# A nanobody against a bacterial RNA 2',3'-cyclic phosphodiesterase

The starting design was a nanobody (VHH) modelled against a mostly helical face of a bacterial RNA 2',3'-cyclic phosphodiesterase. Nothing was measured; all structures and outcomes were computed.

Target sequence: MPRLFTGIEVPESMADDLSRLQGGLSSARWIDPEDFHISLRFIGDVDVRTANDVADMLYAVKKRPLEVTLSGLGSFGGDKPRSLFIEVKQSQPLMELQAEQERIMRRVGLPPETRKFKPHVTLARLGRDASARDVADWIALRGLFLSRTFFVPRFVLFSAKEVVGGGPYLVEEAYTLAA

Starting binder: EVQLVESGGGVVQPGGSLRLSCAASGFTLEGYAMYWYRQAAGIERELIASILARGATNYVKSVKGRFTISRDNSENTMYLQMNSLRAEDTGLYYCAKRNLSGILPRPSTRSKGLYWGQGTLVTVSS

Predicted starting complex, target first:
Amino acid sequence: MPRLFTGIEVPESMADDLSRLQGGLSSARWIDPEDFHISLRFIGDVDVRTANDVADMLYAVKKRPLEVTLSGLGSFGGDKPRSLFIEVKQSQPLMELQAEQERIMRRVGLPPETRKFKPHVTLARLGRDASARDVADWIALRGLFLSRTFFVPRFVLFSAKEVVGGGPYLVEEAYTLAA
Amino acid sequence: EVQLVESGGGVVQPGGSLRLSCAASGFTLEGYAMYWYRQAAGIERELIASILARGATNYVKSVKGRFTISRDNSENTMYLQMNSLRAEDTGLYYCAKRNLSGILPRPSTRSKGLYWGQGTLVTVSS
């Protein structure tokens, strides 16, 4: 069964910039820069007919191209950190793009997303041995990361292979945002 | 090669009924969302009804309650039952399918848009 999610690709020059933040934390499994992305809507494991309906129905999105701003480093997991990320500033165009995709996935018959949309780019996944102190120190050392903005002309439907966590991700379909 | 052939159009009085057919070849209709569009003179084609691969249906407001989309997977054919026809329903009716690979996870990085049939003419005249 294909495992699907929608997202925004990170341009190569931006991925290169983010890759310079990677390293210096032994507990981290660093994400391949080619797999950097911003997740919009997780879809999950679906059968082929549902996958086709998802791909088809996403053509109903009618949103303009937008800009995305990367701002600060963070971690998810609190006292037991599980990932490192770059925060994406929430903007009305980005939040509306995600909300429209949520409405479309509901029309396809997928269950509603229960987690609040917090746009970000994952830089690393962290094992159970990760220290919250080491993560906080890693973030503090890199606190001079300057805000970066890039143009988003399309969103994509990604698939993940079942046996590979954190990538590689395949672009199954691309959707140009109309001006 | 994907082919869609519409049939069942004709001339009918207001309040009448017609059933349109869309015979598909070159793919298995069951695996894909399918669409009905119509085009009135001087207007762009408009989507009027859809049926998902999983069977869920959707209609534009102007036809909801009067038109019913369905399919028979054993005949590889989609239908549009049109009841309570009105003069404004006059136009050329097309069935359509989006160009998707149909089998994930094969890469489909380029969508070529919609496959169309030739259309079937519906005339509602008083």

Numbering is sequential along each chain rather than by an antibody scheme.

In the binder's CDR1, Glu30 formed a salt bridge with target Arg49, and Gly31 made a backbone hydrogen bond to target Asn52. In CDR2, Leu52 lay against target Asp53 and Met57, while Ala53 and Arg54 made backbone hydrogen bonds to that aspartate. Binder Ala33, Tyr35 and CDR3 residues Arg98 and Leu100 surrounded target Asp56.

## Round 1

With isoleucine in place of Ala53 and asparagine in place of Thr109, the complex was predicted to be looser than with the starting design. Ala53 had nestled against target Arg49, whereas Thr109 had no lasting contact. The variant could not be placed reliably. Crowding by the branched isoleucine was plausible, but neither mutation was tested alone.

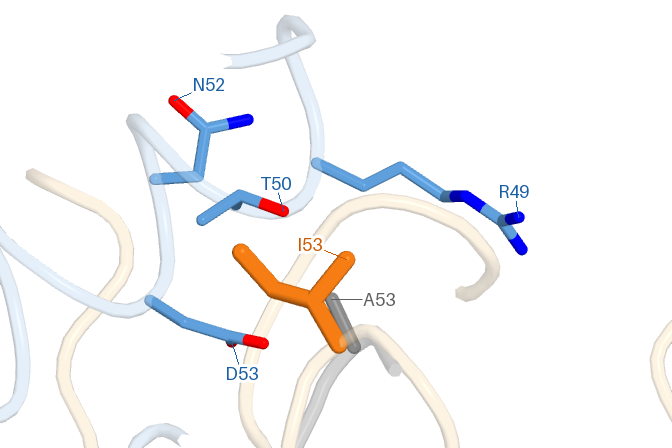
Isoleucine (orange) in place of Ala53 (gray), overlaid on the earlier pose, with target Arg49, Thr50, Asn52 and Asp53 in blue. Only one of the repeated predictions is pictured each time, with dashes for its possible hydrogen bonds; the description keeps to bonds found in a majority of the models.

## Round 2

The binder bearing tyrosine in place of Arg54 and isoleucine in place of Leu104 underperformed the running best in prediction. Arg54 had hydrogen-bonded to target Thr50 and the backbone of target Val108; Leu104 had no steady partner. No dependable pose emerged, though a rigid ring may have been unable to reproduce arginine's bonds.

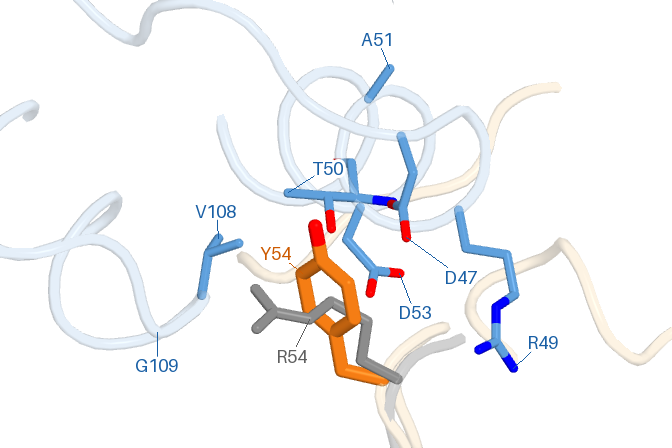
Tyrosine in place of Arg54, overlaid on the earlier pose, with target Thr50, Asp53 and Val108.

## Round 3

Next to the running best, the variant with threonine in place of Arg54 was predicted to bind worse. Its pose was uncertain, but this lone mutation suggested that the starting design relied on arginine's reach toward target Thr50 and Val108. The starting design remained the running best.

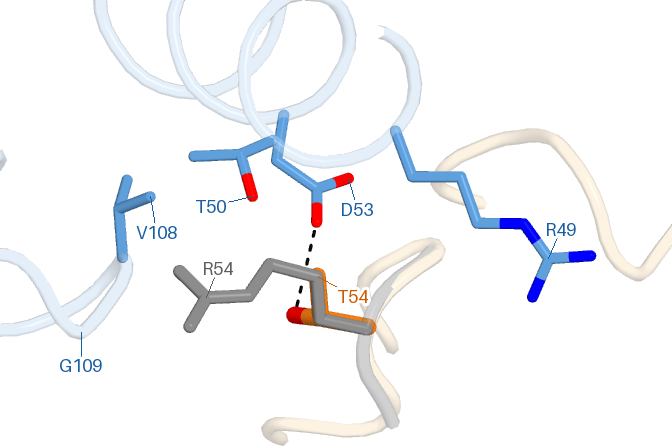
Threonine in place of Arg54, with target Thr50, Asp53 and Val108.

## Round 4

Glycine in place of Lys112 was classed as strongly enhancing predicted affinity. The lysine had held no steady contact. The glycine grazed target Tyr59 and Glu173, and binder Leu100 gained packing against that tyrosine. Removing a long, charged side chain may have let CDR3 settle closer. This variant became the running best.

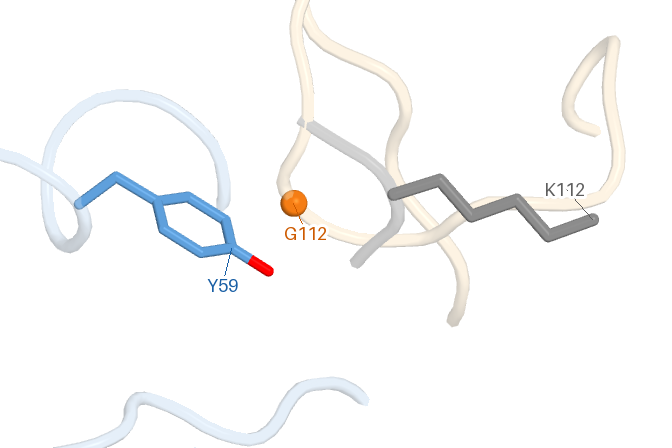
Glycine in place of Lys112 near target Tyr59, with the old binder overlaid on the new pose.

## Round 5

With arginine in place of Leu52, tyrosine in place of Gly102, methionine in place of Ile103 and tryptophan in place of Gly112, predicted binding suffered badly. In the running best, Leu52 covered target Met57, Ile103 lay against target Pro2, Leu4 and Glu172, and both glycines skimmed the surface. Added bulk or charge may have disrupted this fit, but there was no reliable pose to show where.

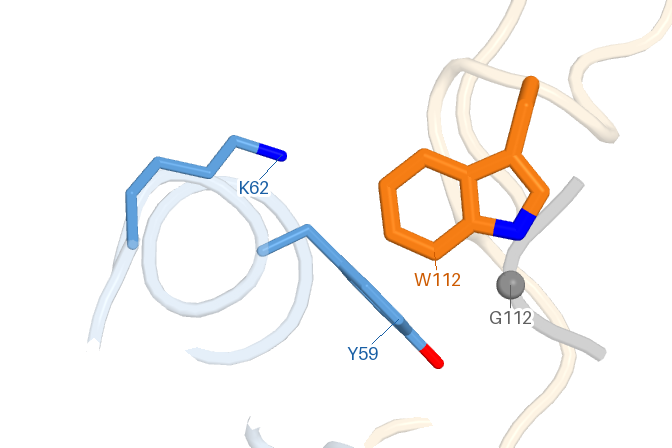
Tryptophan in place of Gly112, overlaid on the earlier pose, with target Tyr59 and Lys62.

## Round 6

With tyrosine in place of Ala53, asparagine in place of Arg54, tyrosine in place of Ser101 and histidine in place of Ile103, the complex was predicted to be far looser. The mutations altered both the CDR2 residues bonded to target Asp53 and the CDR3 stretch where Ser101 had hydrogen-bonded to target Glu173. The pose was unresolved, and their effects could not be separated.

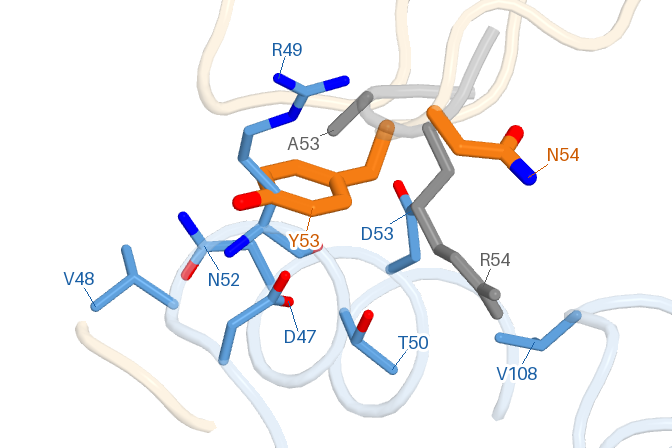
Asparagine in place of Arg54 and tyrosine in place of Ala53, overlaid on the earlier pose, with target Arg49, Thr50 and Asp53.

## Round 7

The binder bearing valine in place of Ala33, tyrosine in place of Leu52, serine in place of Arg54 and isoleucine in place of Gly112 fell far below the running best in prediction. It found no convincing placement. Larger side chains near target Asp56, Met57 and Tyr59 may have prevented a close approach, and serine lacked arginine's reach.

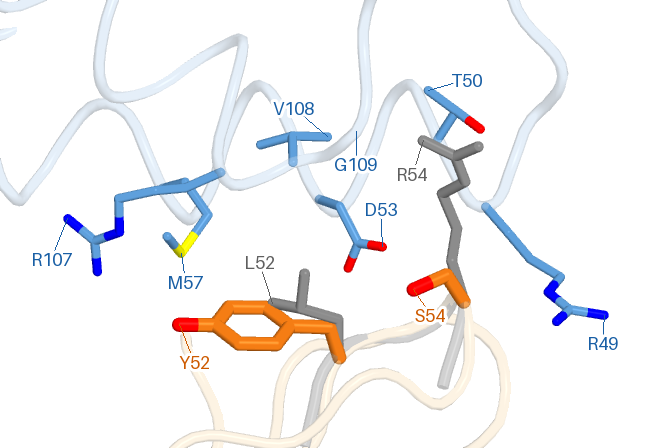
Serine in place of Arg54 and tyrosine in place of Leu52, overlaid on the earlier pose, with target Thr50, Asp53 and Met57.

## Round 8

Next to the running best, the variant with isoleucine in place of Ala33 and asparagine in place of Arg54 was predicted to bind far worse. Ile33 pressed against target Asp53, Asp56 and Met57, where alanine had only brushed the aspartates. Asn54 kept the bonds to target Asp53 and Val108 but lost target Thr50. That loss, or covering carboxylates with a nonpolar group, may have outweighed the added packing.

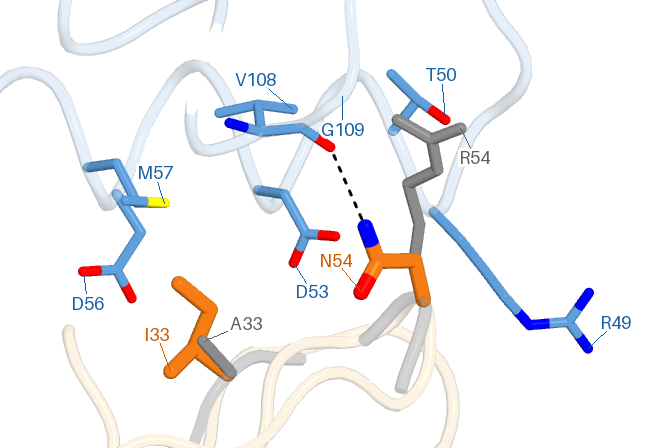
Asparagine in place of Arg54 and isoleucine in place of Ala33, with target Thr50, Asp53, Asp56 and Met57.

## Round 9

Serine in place of Glu30 together with aspartate in place of Gly31 was classed as enhancing predicted affinity. Position 30 traded its salt bridge with target Arg49 for a light touch, while Asp31 kept the backbone bond to target Asn52. These contacts did not explain the gain, although the relocated negative charge may have suited the target's arginine. Both mutations were carried forward.

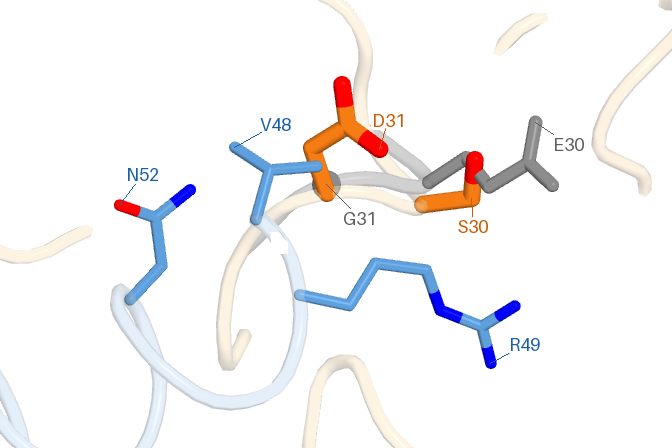
Aspartate in place of Gly31 and serine in place of Glu30, with target Val48, Arg49 and Asn52.

## Round 10

With tryptophan in place of Arg54 and tyrosine in place of Arg98, computed binding dropped sharply. Arg98 had formed a salt bridge with target Asp56 and leaned on target Tyr59. The variant had no trustworthy pose. A neutral tyrosine could not replace that charge pair, and tryptophan may also have fitted poorly beside target Thr50.

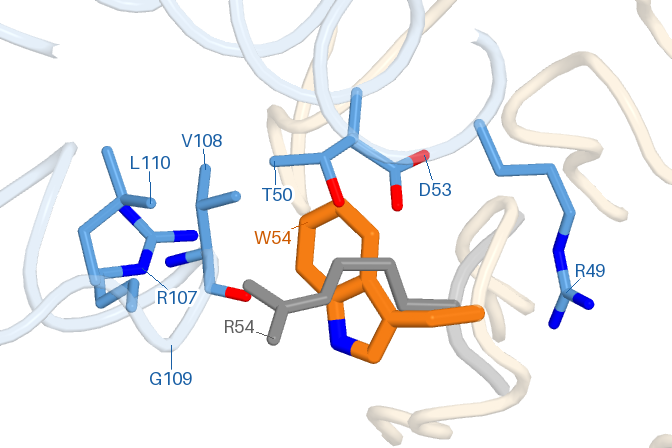
Tryptophan in place of Arg54, overlaid on the earlier pose, with target Thr50, Asp53 and Val108.

## Round 11

With glutamate in place of Ser30, leucine in place of Arg98, glycine in place of Ser101 and glutamate in place of Ser111, the complex was expected to be far looser. Ser101 and Ser111 had both hydrogen-bonded to target Glu173. Placement was uncertain, but losing their hydroxyls, bringing a like charge near that glutamate and removing the salt bridge to target Asp56 could each have contributed.

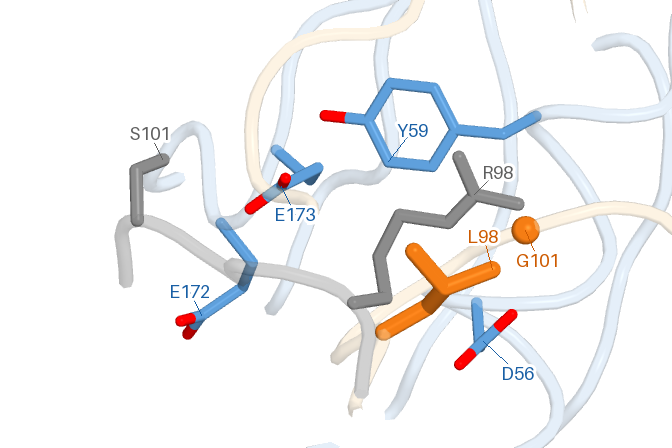
Leucine in place of Arg98 and glycine in place of Ser101, overlaid on the earlier pose, with target Asp56, Tyr59 and Glu173.

## Round 12

The binder bearing lysine in place of Leu52 and glutamate in place of Ala53 greatly underperformed the running best in the modelling. Leu52 had rested on target Asp53 and Met57, and Ala53 on target Arg49. No clear pose resulted. Burying charges at these snug, nonpolar positions may have cost more than any new ion pair could repay.

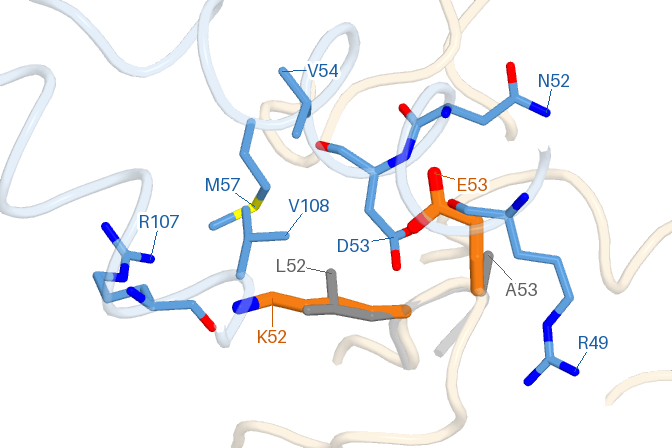
Lysine in place of Leu52 and glutamate in place of Ala53, overlaid on the earlier pose, with target Arg49, Asp53 and Met57.

## Round 13

Next to the running best, the variant with threonine in place of Arg54, isoleucine in place of Ala56, leucine in place of Asn58 and glycine in place of Pro105 was predicted to bind better. Thr54 gave up the hydrogen bonds to target Thr50 and Val108, but added one to target Asp53 and packed against target Arg49. Ile56 brushed target Arg107, Val108 and Gly109, Leu58 lightly met target Met57 and Arg107, and Gly105 had no steady partner.

Threonine alone had lost in round 3, so its value apparently depended on the accompanying mutations or those adopted since. All four were carried forward.

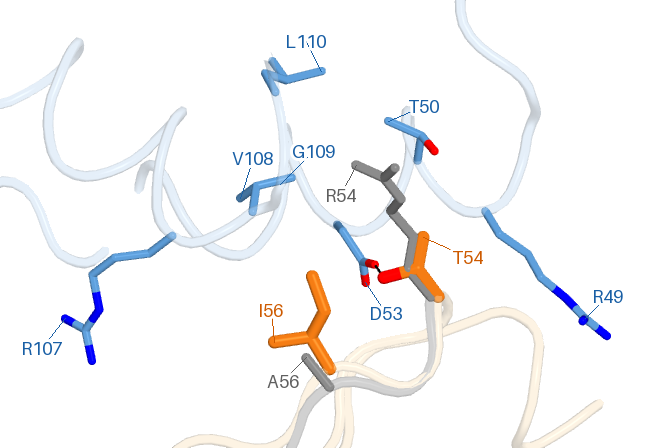
Threonine in place of Arg54 and isoleucine in place of Ala56, with target Arg49, Thr50, Asp53, Arg107 and Val108.

## Round 14

Lysine in place of Asn99 together with serine in place of Ile103 was classed as strongly reducing predicted affinity. Ile103 had packed against target Pro2, Ala51, Ala55 and Glu172, whereas serine only grazed the glutamate. Lys99 lost asparagine's faint contact with target Glu173. The pose shifted, and binder Ala33, Thr54 and Leu104 lost packing on target Asp56, Arg49 and Val48, respectively. Isoleucine may have anchored the loop, though its role was not isolated.

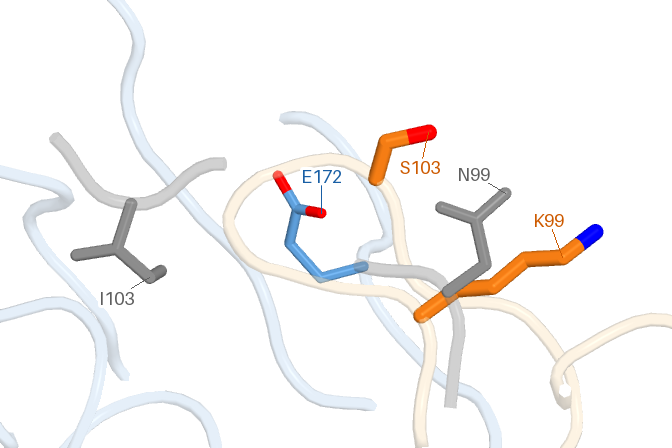
Serine in place of Ile103 and lysine in place of Asn99, with target Glu172 and the old binder overlaid on the new pose.

## Round 15

With phenylalanine in place of Arg98 and threonine in place of Ser101, modelled binding suffered greatly. Phe98 still lay against target Asp56 and Tyr59 but made no salt bridge. Thr101, despite its hydroxyl, lost the bonds to target Glu173. Packing also lapsed between binder Tyr35 and target Asp56, and between binder Ile103 and target Pro2. The ring's contact seemed a poor substitute for the lost polar bonds.

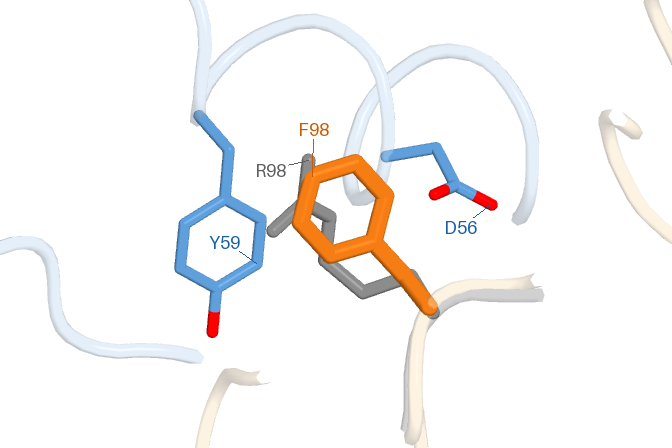
Phenylalanine in place of Arg98, with target Asp56 and Tyr59.

## The best design

The round 13 variant ranked highest, far above the start in predicted binding, and its interface was modelled with confidence. It carried the mutations to Ser30, Asp31, Thr54, Ile56, Leu58, Gly105 and Gly112.

Final binder: EVQLVESGGGVVQPGGSLRLSCAASGFTLSDYAMYWYRQAAGIERELIASILATGITLYVKSVKGRFTISRDNSENTMYLQMNSLRAEDTGLYYCAKRNLSGILGRPSTRSGGLYWGQGTLVTVSS

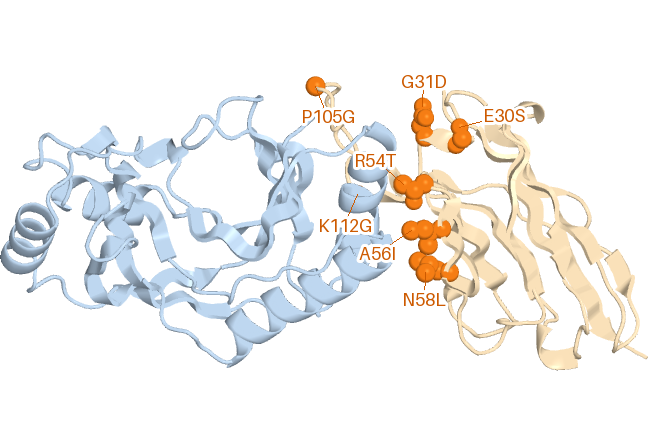
The final complex, with the target pale blue, the binder pale orange and side chains that differ from the start as orange spheres.

## What this target wants

The predictions favored polar partners for the target's acidic residues: binder Arg98 and Tyr35 for target Asp56, the CDR2 backbone and Thr54 for target Asp53, and binder Ser101 and Ser111 for target Glu173. In the final model, target Arg49 took a salt bridge from binder Asp31 and hydrogen bonds from binder Ser30.

Around these bonds, they favored aliphatic packing from binder Leu52, Leu100 and Ile103, with small residues at binder positions 33, 53 and 112. Glycine at 112 was the only gain traced to a single mutation. Binder position 54 depended on context, with arginine preferred at the start and threonine succeeding only alongside other changes.

The predictions disfavored bulk at the small positions, charge at binder positions 52 and 53, and loss of the binder's Arg98 charge, Ser101 bonds or Ile103 packing. These cautions came from combined mutations, so each remains an inference.